User: A tyrosine on one of the target's helices lies between a hydrophobic strand surface and a helix rich in charged residues. I want to understand binding around it.

The target is a transposase IS200-like domain-containing protein from the Microgenomates group: MYRKDLLITGHIYHIFNRGVNKATIFYSEDDYRRFYETAIHYLNKRVKYSSSQTFSDTVSLDSADTVSEENDKVEVLAYCLMPNHFHFLVKQIADGGITDYFRHLLNAYSHYVNIKYKRIGPLFQGPFRNLLVETDEQLVHLSRYIHLNPLVAGLVADARNYMWSSYMACLGEKKNGLCDGKIIKGYFKSAREYEKFVLDQADYARELERIKHLTVDYA

The starting design is a 64-residue minibinder with two helices: MKDLSREERKKRIKDLAYYAGFAFMEELFDIIDELGIKNEEDFEKLVRRLMRKYARALMRILRR

Predicted complex (target, then binder):
């Protein structure tokens, strides 16, 4: 119950973590891209013949250890990479899959950052967090929460313009090797209905964020 | 916002509850990690304080 390693195959989880002391974990677009490409790499990797390309500054796509089983560990339903934290919605496909996937991904990315920026020590604040997603209703609401993060944080004026989330994939408007968006999109009659669903909450989300940071406790 | 239909008010309440719940859980984990909360007493105090913060925020939003 209190151990995160008790993740159940066939279930969907909200996976998230942040940088130590809320520090930035993505300093440049190359850092976002490295994380994204590494996330795709471990999504498809099952054969361990050659791993020399796994931790280079350039993600190798020509490795002889091609993954033939696409759903070995996890299926990514949605995600968002924020400057100092990330969010994923994932379904566990094989026992231990989520833990194994994120351990490899986060260790590889931390190593890259430490080498590139000459850092020592952990990049992330402890183990990643996981919360069970119990219902379809909760799932779609959580997808909206995740996709609104860049807009609420003021990183973009239009959620469609944030490059480092699955929002456009869930609208069916951009091919995405990490997340095809089909599960979330399938709950809605159209991309327009999903976009309306997401944007209808934007004003409430911004207001809650403002209130969380105000020194005035009572309006 | 007395102009909202009954159906729109129900949707607004549910939307706010989901959003606040997700934000609450995310903040709770962040504080546990930052402070290294390791016993039930300190955890209970944190939960109570955080619940009060979110309850006040929600009531301000709902009163509009």
């Amino acid at each position: 119950m209190y151990r995160k390693d008790l993740l159940i195959t066939g279930h969907i989880y909200h996976i998230f973590n942040r940088g130590v002391n809320k520090a930035t974990i993505f300093y440049s677009e190359d850092d976002y891209r490295r994380f994204y490409e590494t996330a795709i790499h471990y999504l498809n990797k099952r054969v361990k013949y050659s791993s020399s390309q796994t931790f280079s500054d350039t993600v190798s796509l020509d490795s002889a250890d091609t993954v033939s089983e696409e759903n070995d560990k996890v299926e990514v339903l949605a995600y968002c990479l924020m400057p100092n934290h990330f969010h994923f919605l994932v379904k566990q496909i094989a026992d231990g899959g989520i833990t194994d996937y994120f351990r490899h991904l986060l260790n590889a990315y931390s190593h890259y950052v430490n080498i590139k920026y000459k850092r020592i020590g952990p990049l992330f604040q402890g183990p990643f967090r996981n919360l069970l997603v119990e219902t379809d209703e909760q799932l779609v609401h959580l997808s909206r929460y995740i996709h609104l993060n860049p807009l609420v944080a003021g990183l973009v004026a239009d959620a469609r313009n944030y490059m480092w989330s699955s929002y456009m994939a869930c609208l069916g408007e951009k091919k995405n090797g990490l997340c095809d968006g089909k599960i979330i999109k399938g709950y809605f009659k159209s991309a327009r209905e999903y976009e309306k669903f997401v944007l209808d909450q934007a004003d409430y989300a911004r207001e809650l964020e403002r209130i969380k940071h105000l020194t005035v406790d009572y309006a | 916002m007395k102009d909202l239909s009954r159906e729109e008010r129900k949707k607004r309440i549910k939307d706010l509850a989901y959003y606040a719940g997700f934000a609450f859980m995310e903040e709770l984990f962040d504080i546990i990690d930052e402070l290294g909360i390791k016993n039930e007493e300190d955890f209970e105090k944190l939960v109570r304080r955080l619940m009060r913060k979110y309850a006040r925020a929600l009531m301000r939003i709902l009163r509009r």

Reply: That tyrosine is Y145. Every structure here, and every gain, loss or lack of change, is a computed estimate rather than a measurement. Mutations are always in the binder, and their contact partners are the target's. Each mutant is compared with the working design, the best so far.

User: Take R12->V, E26->Y and I61->N. R12 rests on Y204, E26 touches F16 and hydrogen-bonds to Y145, and I61 meets E207, L208 and I211.

Reply: This mutant is predicted to destabilize the complex greatly. The pose shifts: V12 loses contact, Y26 lies against H85 and H87, and N61 only grazes R210 and I211. Weakening several anchors at once is the likely cause.

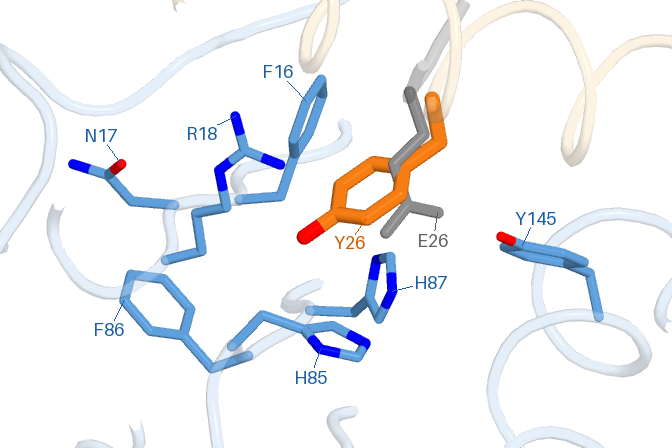
E26->Y, with the old side chain gray, the new one orange, and target residues including F16, H85, H87 and Y145 blue. Here and below, any dashes link polar atoms that lie close in one sampled model; the text follows the consensus of the predictions, so the two can differ.

User: What about Y19->F, E26->D and R56->F? Y19 contacts Y145, Q201, A205 and L208, E26 bonds to Y145, and R56 brushes D217.

Reply: The predicted effect is deleterious. F19 keeps those neighbors and adds L148 and Y204, while F56 has no lasting partner. The shorter D26 still bonds to Y145 but misses the target's F16, so reach may matter.

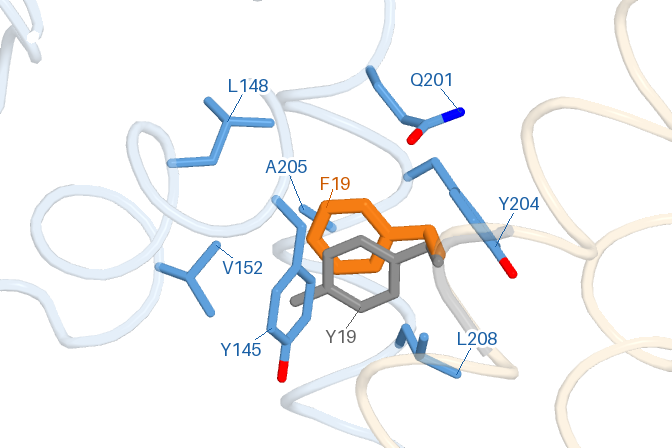
Y19->F among target Y145, L148, Y204, A205 and L208.

User: And K11->R, F22->R and E26->Q? K11 pairs with D200 near R144, F22 nestles among Q138, H141, L142 and Y145, and E26 spans the target's F16 and Y145.

Reply: They are predicted to be strongly deleterious, and no reliable pose emerges. Putting a charge into the partly hydrophobic pocket around binder position 22 is a plausible but unproven cause.

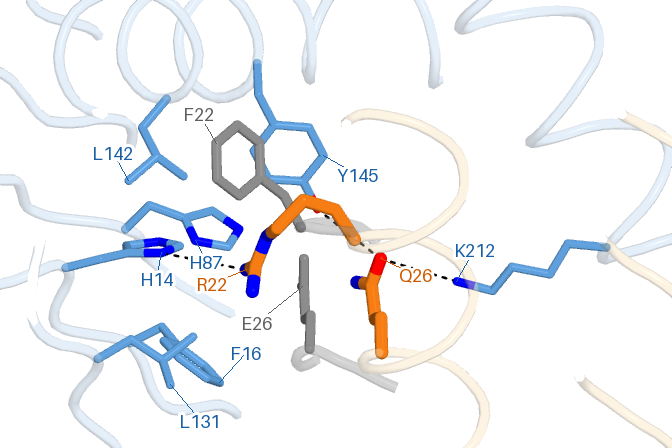
F22->R and E26->Q near target F16, H87, L142 and Y145.

User: Suppose we try K11->F, Y54->M and R60->L. K11 has its salt bridge to D200, Y54 hydrogen-bonds to K212, and R60 leans on I211.

Reply: A large destabilization is predicted. None of the new side chains holds a contact, and the binder's R12 leaves Y204. Polar interactions appear to be surrendered with no hydrophobic packing in return.

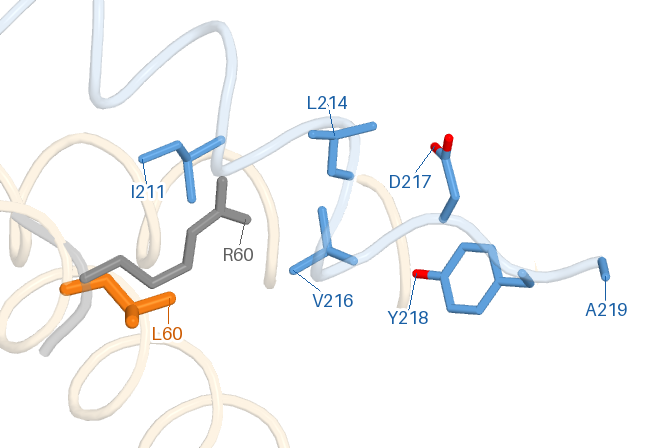
R60->L near target I211, L214 and V216.

User: How do K14->S, A20->I and M25->Y fare? K14 forms a salt bridge with E137, A20 skims L208, and M25 touches L131.

Reply: Together they are predicted to destabilize the complex. I20 settles against L208, and Y25 hydrogen-bonds to the target's H14 while touching its F16 and L131. However, S14 hardly reaches E137 and the binder's Y54 loses its bond to K212, which may outweigh the gains.

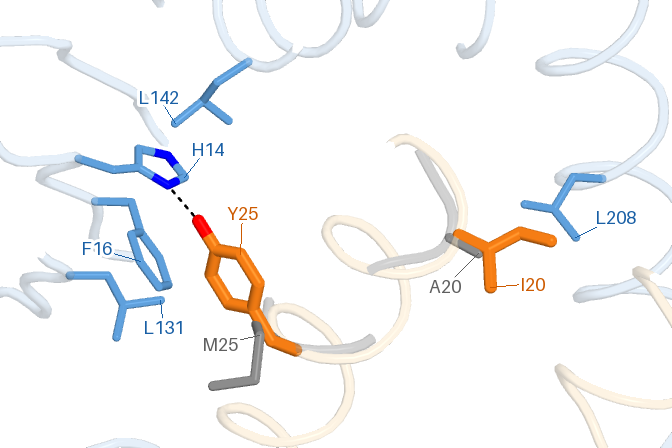
M25->Y and A20->I beside target H14, F16, L131 and L208.

User: Consider D15->A, A23->M and A55->L. D15 pairs with R144 and has a backbone hydrogen bond to Q201, A23 grazes Y145 and K212, and A55 has no regular partner.

Reply: This combination is predicted to stabilize the complex, and it becomes the working design. M23 reaches Y145, L208 and K212, and the binder's L16 and A20 also close on L208. A15 makes only faint contact and L55 none. Flexible, nonpolar methionine plausibly fills spare room, though its contribution is not isolated.

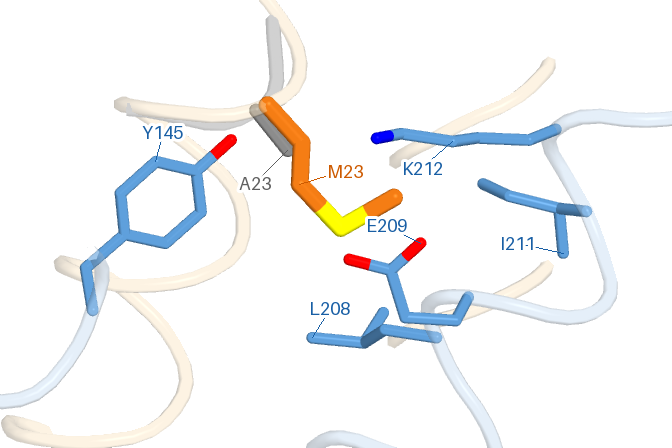
A23->M beside target Y145, L208 and K212.

User: From there, what of Y19->I, F29->W and K53->Y? Y19 now contacts Y145, L148, A205 and L208. F29 covers the target's F16, R129 and L131, and K53 bonds to the backbone of I211 and L214.

Reply: The prediction is strongly deleterious. I19 touches only Q201 and A205, W29 loses L131, and Y53 disengages. Losing packing across the site, along with lysine's hydrogen bonds, could account for it.

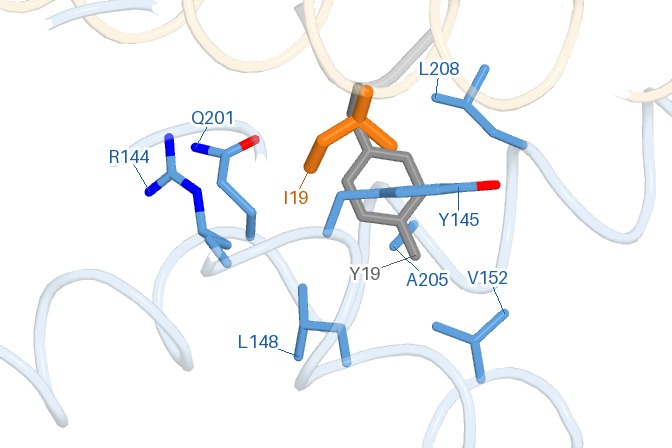
Y19->I near target Y145, Q201, A205 and L208.

User: What happens with L16->Y, E27->A and F29->E? L16 lies against Y204 and L208, E27 brushes V216, and F29 sits on the target's strands.

Reply: The complex is predicted to be much less stable. Y16 trades L208 for Q201, and A27 skims K212. E29 gains a salt bridge with R129 but loses L131, suggesting that a charge pair poorly replaces aromatic cover there.

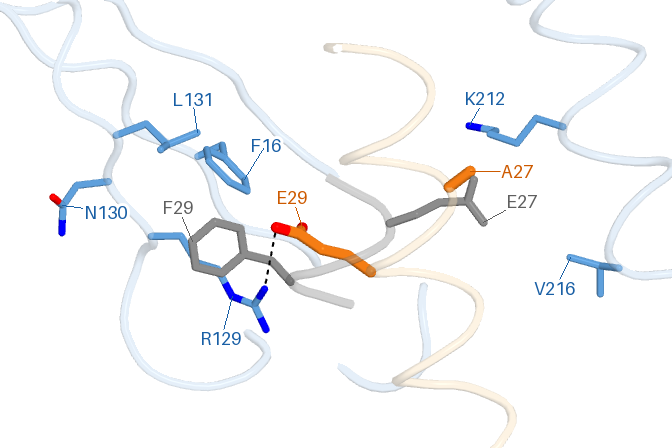
F29->E and E27->A near target F16, R129, L131 and K212.

User: Try D30->N, E34->Q and A57->R. D30 forms salt bridges with the target's R18 and R129, E34 grazes the target's K22, and A57 touches I211.

Reply: These are predicted to be highly deleterious. N30 still meets the target's R18 but cannot form salt bridges, and Q34 remains marginal. R57 pairs with E207, yet approaches the like-charged R210. Removing acids opposite a basic patch probably contributes.

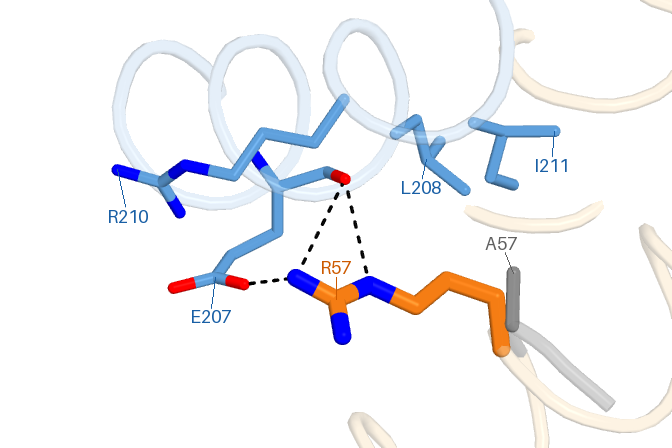
A57->R beside target E207, R210 and I211.

User: What about R12->H, M23->K and E26->M? R12 rests on Y204 and bonds to the D200 backbone. M23 meets Y145, L208 and K212, and E26 now hydrogen-bonds to H87 and Y145.

Reply: The mutant is predicted to destabilize the complex. H12 makes only glancing contact, and K23 leaves Y145 to lie along L208 and E209. M26 touches the target's H14, F16 and Y145 without glutamate's hydrogen bonds. A looser hold on Y145 may be part of the cost.

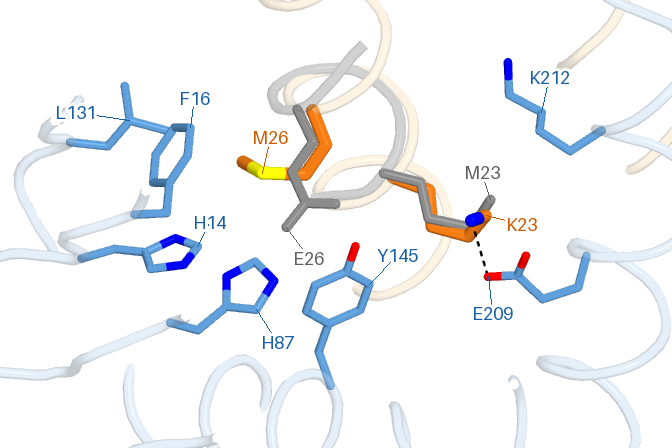
E26->M and M23->K near target H14, F16, H87, Y145 and E209.

User: And M1->Q, R12->L and F22->Y? M1 and R12 both lean on Y204, and F22 occupies the pocket by L142.

Reply: A large deleterious effect is predicted, with no trustworthy pose. The pocket may not accommodate an added hydroxyl, but weakened contact with Y204 is also possible.

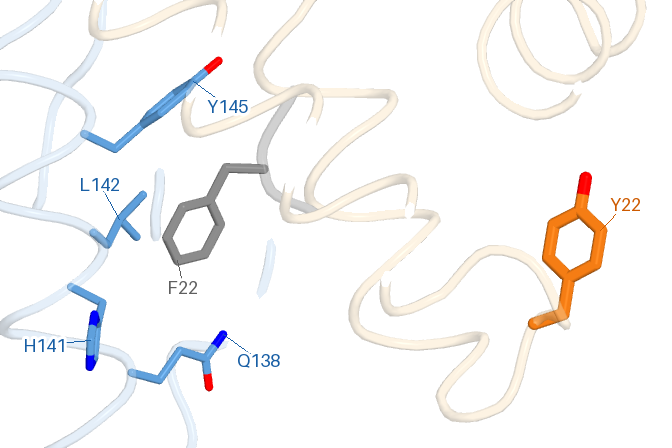
F22->Y laid onto the earlier design's pose, among target Q138, H141, L142 and Y145.

User: How about R12->I, E26->D and L50->E? R12 contacts D200 and Y204, E26 bonds to H87 and Y145, and L50 skims V216.

Reply: Strong destabilization is predicted, and the binder's placement is too uncertain to read contacts. Every mutant so far that changes its R12 or E26 scores lower, hinting that their length and polar tips matter, though other mutations always accompany them.

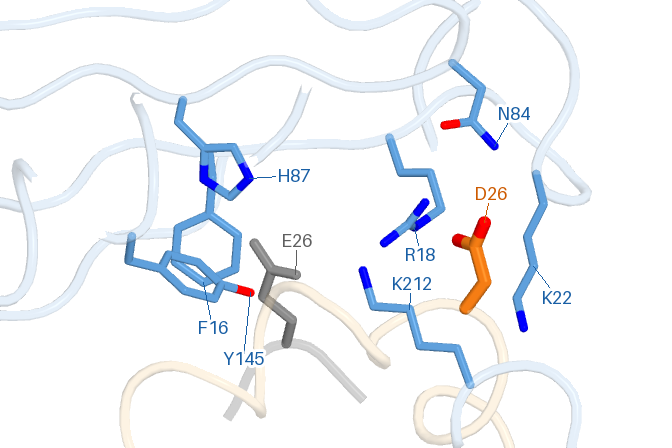
E26->D laid onto the earlier design's pose, near target F16, H87 and Y145.

User: Take A15->E, L16->R and I61->H. A15 brushes H141, R144 and Q201, L16 touches Y204 and L208, and I61 meets Y204, E207 and L208.

Reply: This set is predicted to be deleterious. E15 pairs with R144 and H61 hydrogen-bonds to E207, but R16 and H61 both leave L208, and the binder's M1 and R12 slip off Y204. The new polar bonds apparently do not repay the lost packing.

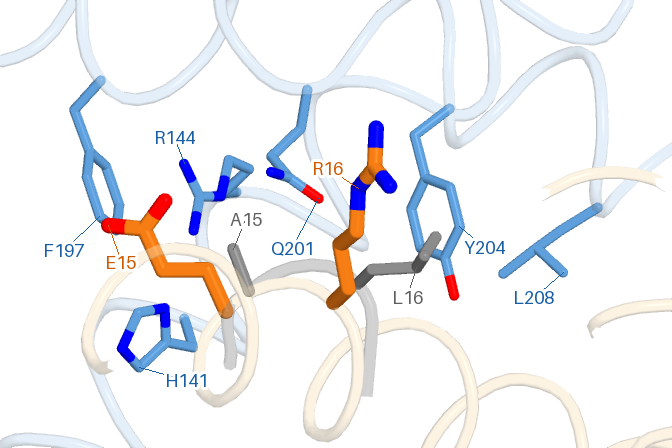
A15->E and L16->R near target H141, R144, Y204 and L208.

User: What do E27->V, D33->M and L46->R do? E27 grazes V216, D33 touches Q125 and pairs with R129, and L46 rests on Y218.

Reply: They are predicted to destabilize the complex severely. M33 stays against Q125 and R129 without a salt bridge, while V27 and R46 make only fleeting contact. The basic patch may need its acid, and arginine probably replaces nonpolar leucine poorly.

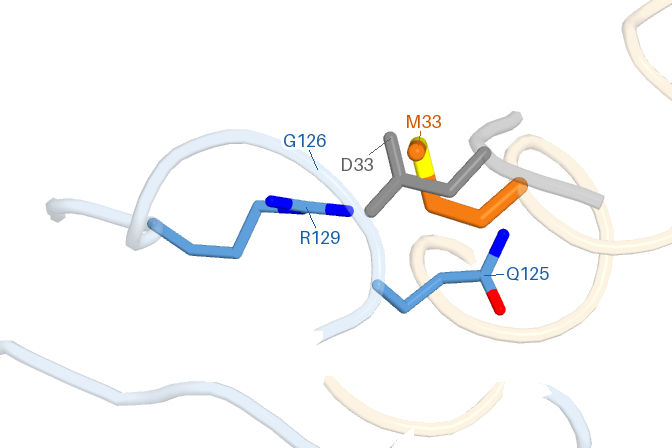
D33->M beside target Q125 and R129.

User: Suppose the mutations are Y18->N, F22->S and L46->M. Y18 covers E137, Q138 and H141, F22 fills the adjoining pocket, and L46 touches Y218.

Reply: The predicted outcome is deleterious. N18 retains only H141, S22 only Y145, and M46 scarcely reaches Y218. Small polar side chains likely leave bare the helix face that the rings cover.

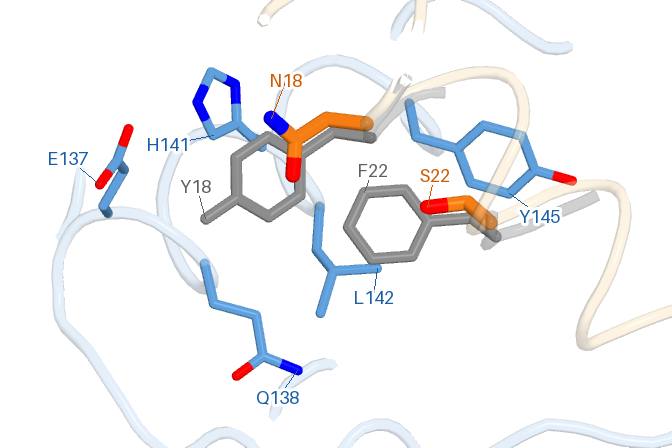
F22->S and Y18->N opposite target E137, Q138, H141, L142 and Y145.

User: And E27->I, L35->F and Y54->F? E27 brushes V216, L35 touches Y218, and Y54 lies against I211.

Reply: These are predicted to lower the complex's stability. I27 reaches K212 and F35 adds A219, but F54 loses contact and the binder's D30 no longer pairs with R129. The contacts do not single out a cause.

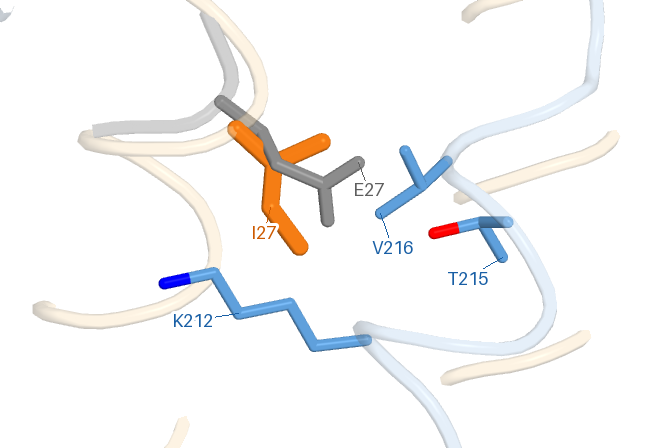
E27->I near target K212, T215 and V216.

User: Consider L16->I, Y19->D and K38->E. L16 touches Y204 and L208, Y19 contacts Y145, L148, A205 and L208, and K38, in a loop, has no lasting partner.

Reply: This mutant is predicted to be beneficial and becomes the working design. D19 forms a salt bridge with R144, hydrogen-bonds to Q201 and still touches Y145. I16 keeps Y204, and E38 stays out of contact. Aspartate may supply the partner R144 lacks after D15->A, which phenylalanine and isoleucine cannot do, although the mutations share the credit.

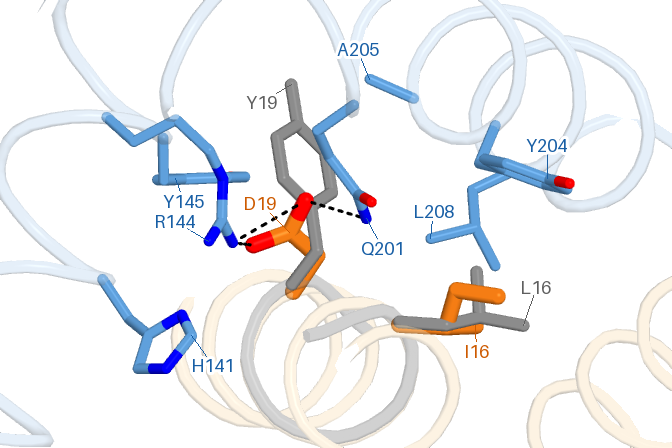
Y19->D and L16->I near target R144, Y145, Q201 and Y204.

User: What about E44->R, M51->N and M59->D? All sit in the binder's second helix without steady target contact.

Reply: They are predicted to be very deleterious. The replacements make no steady contact either, and the binder's R64 loses its salt bridge to E207. That hardly explains so large a drop; polar replacements for the methionines might disturb the binder's own fold.

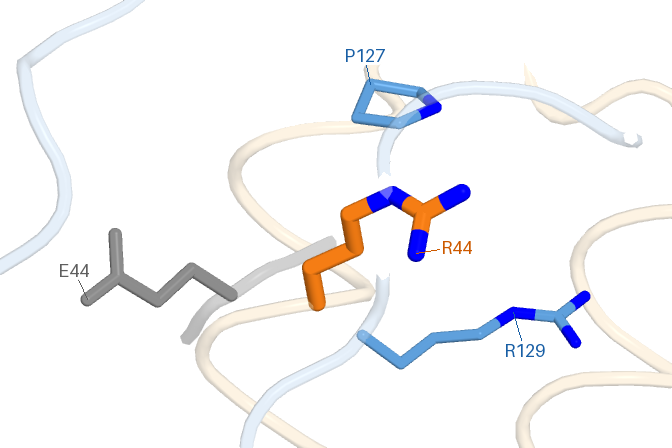
E44->R, with the old binder laid onto the new pose, near target P127 and R129.

User: Which design comes out best overall?

Reply: The one carrying D15->A, L16->I, Y19->D, A23->M, K38->E and A55->L. It is predicted to stabilize the complex far more than the starting design does, with a confidently modelled interface.

Its sequence is: MKDLSREERKKRIKAIAYDAGFMFMEELFDIIDELGIENEEDFEKLVRRLMRKYLRALMRILRR

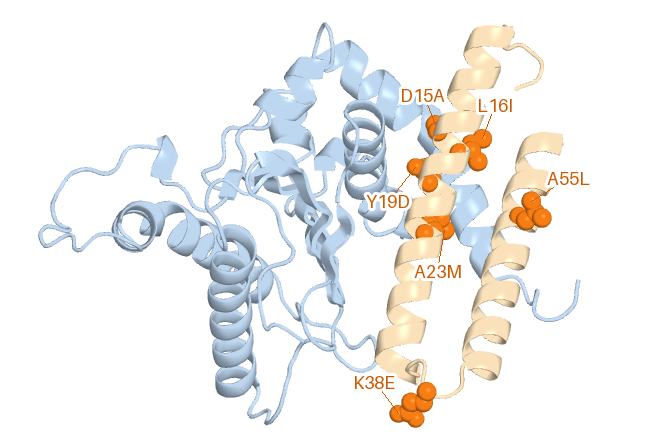
The whole final complex, with the target pale blue, the binder pale orange, and side chains that differ from the start as orange spheres.

User: So what does this target want from a binder?

Reply: With the caution that no mutation is tested alone, the predictions favor a helix that surrounds the target's Y145: phenylalanine at binder position 22, methionine at 23 and a hydrogen-bonding glutamate at 26. Aromatics at 18 and 29 cover the target's H141 and its F16 and L131, respectively. Aliphatic side chains at 16 and 61 and arginine at 12 gather around Y204, while alanine at 57 meets I211.

They also favor well-placed charges: aspartate at 19 for R144, with alanine at 15; aspartates at 30 and 33 for the target's R18 and R129; lysine at 14 for E137; and lysine at 53 for the backbone near K212.

They disfavor replacing the binder's F22, shortening its R12 or E26, neutralizing the acids opposite the basic patch, and making positions 29 or 61 polar. Even the methionines at 51 and 59, which make no steady target contact, appear best kept nonpolar.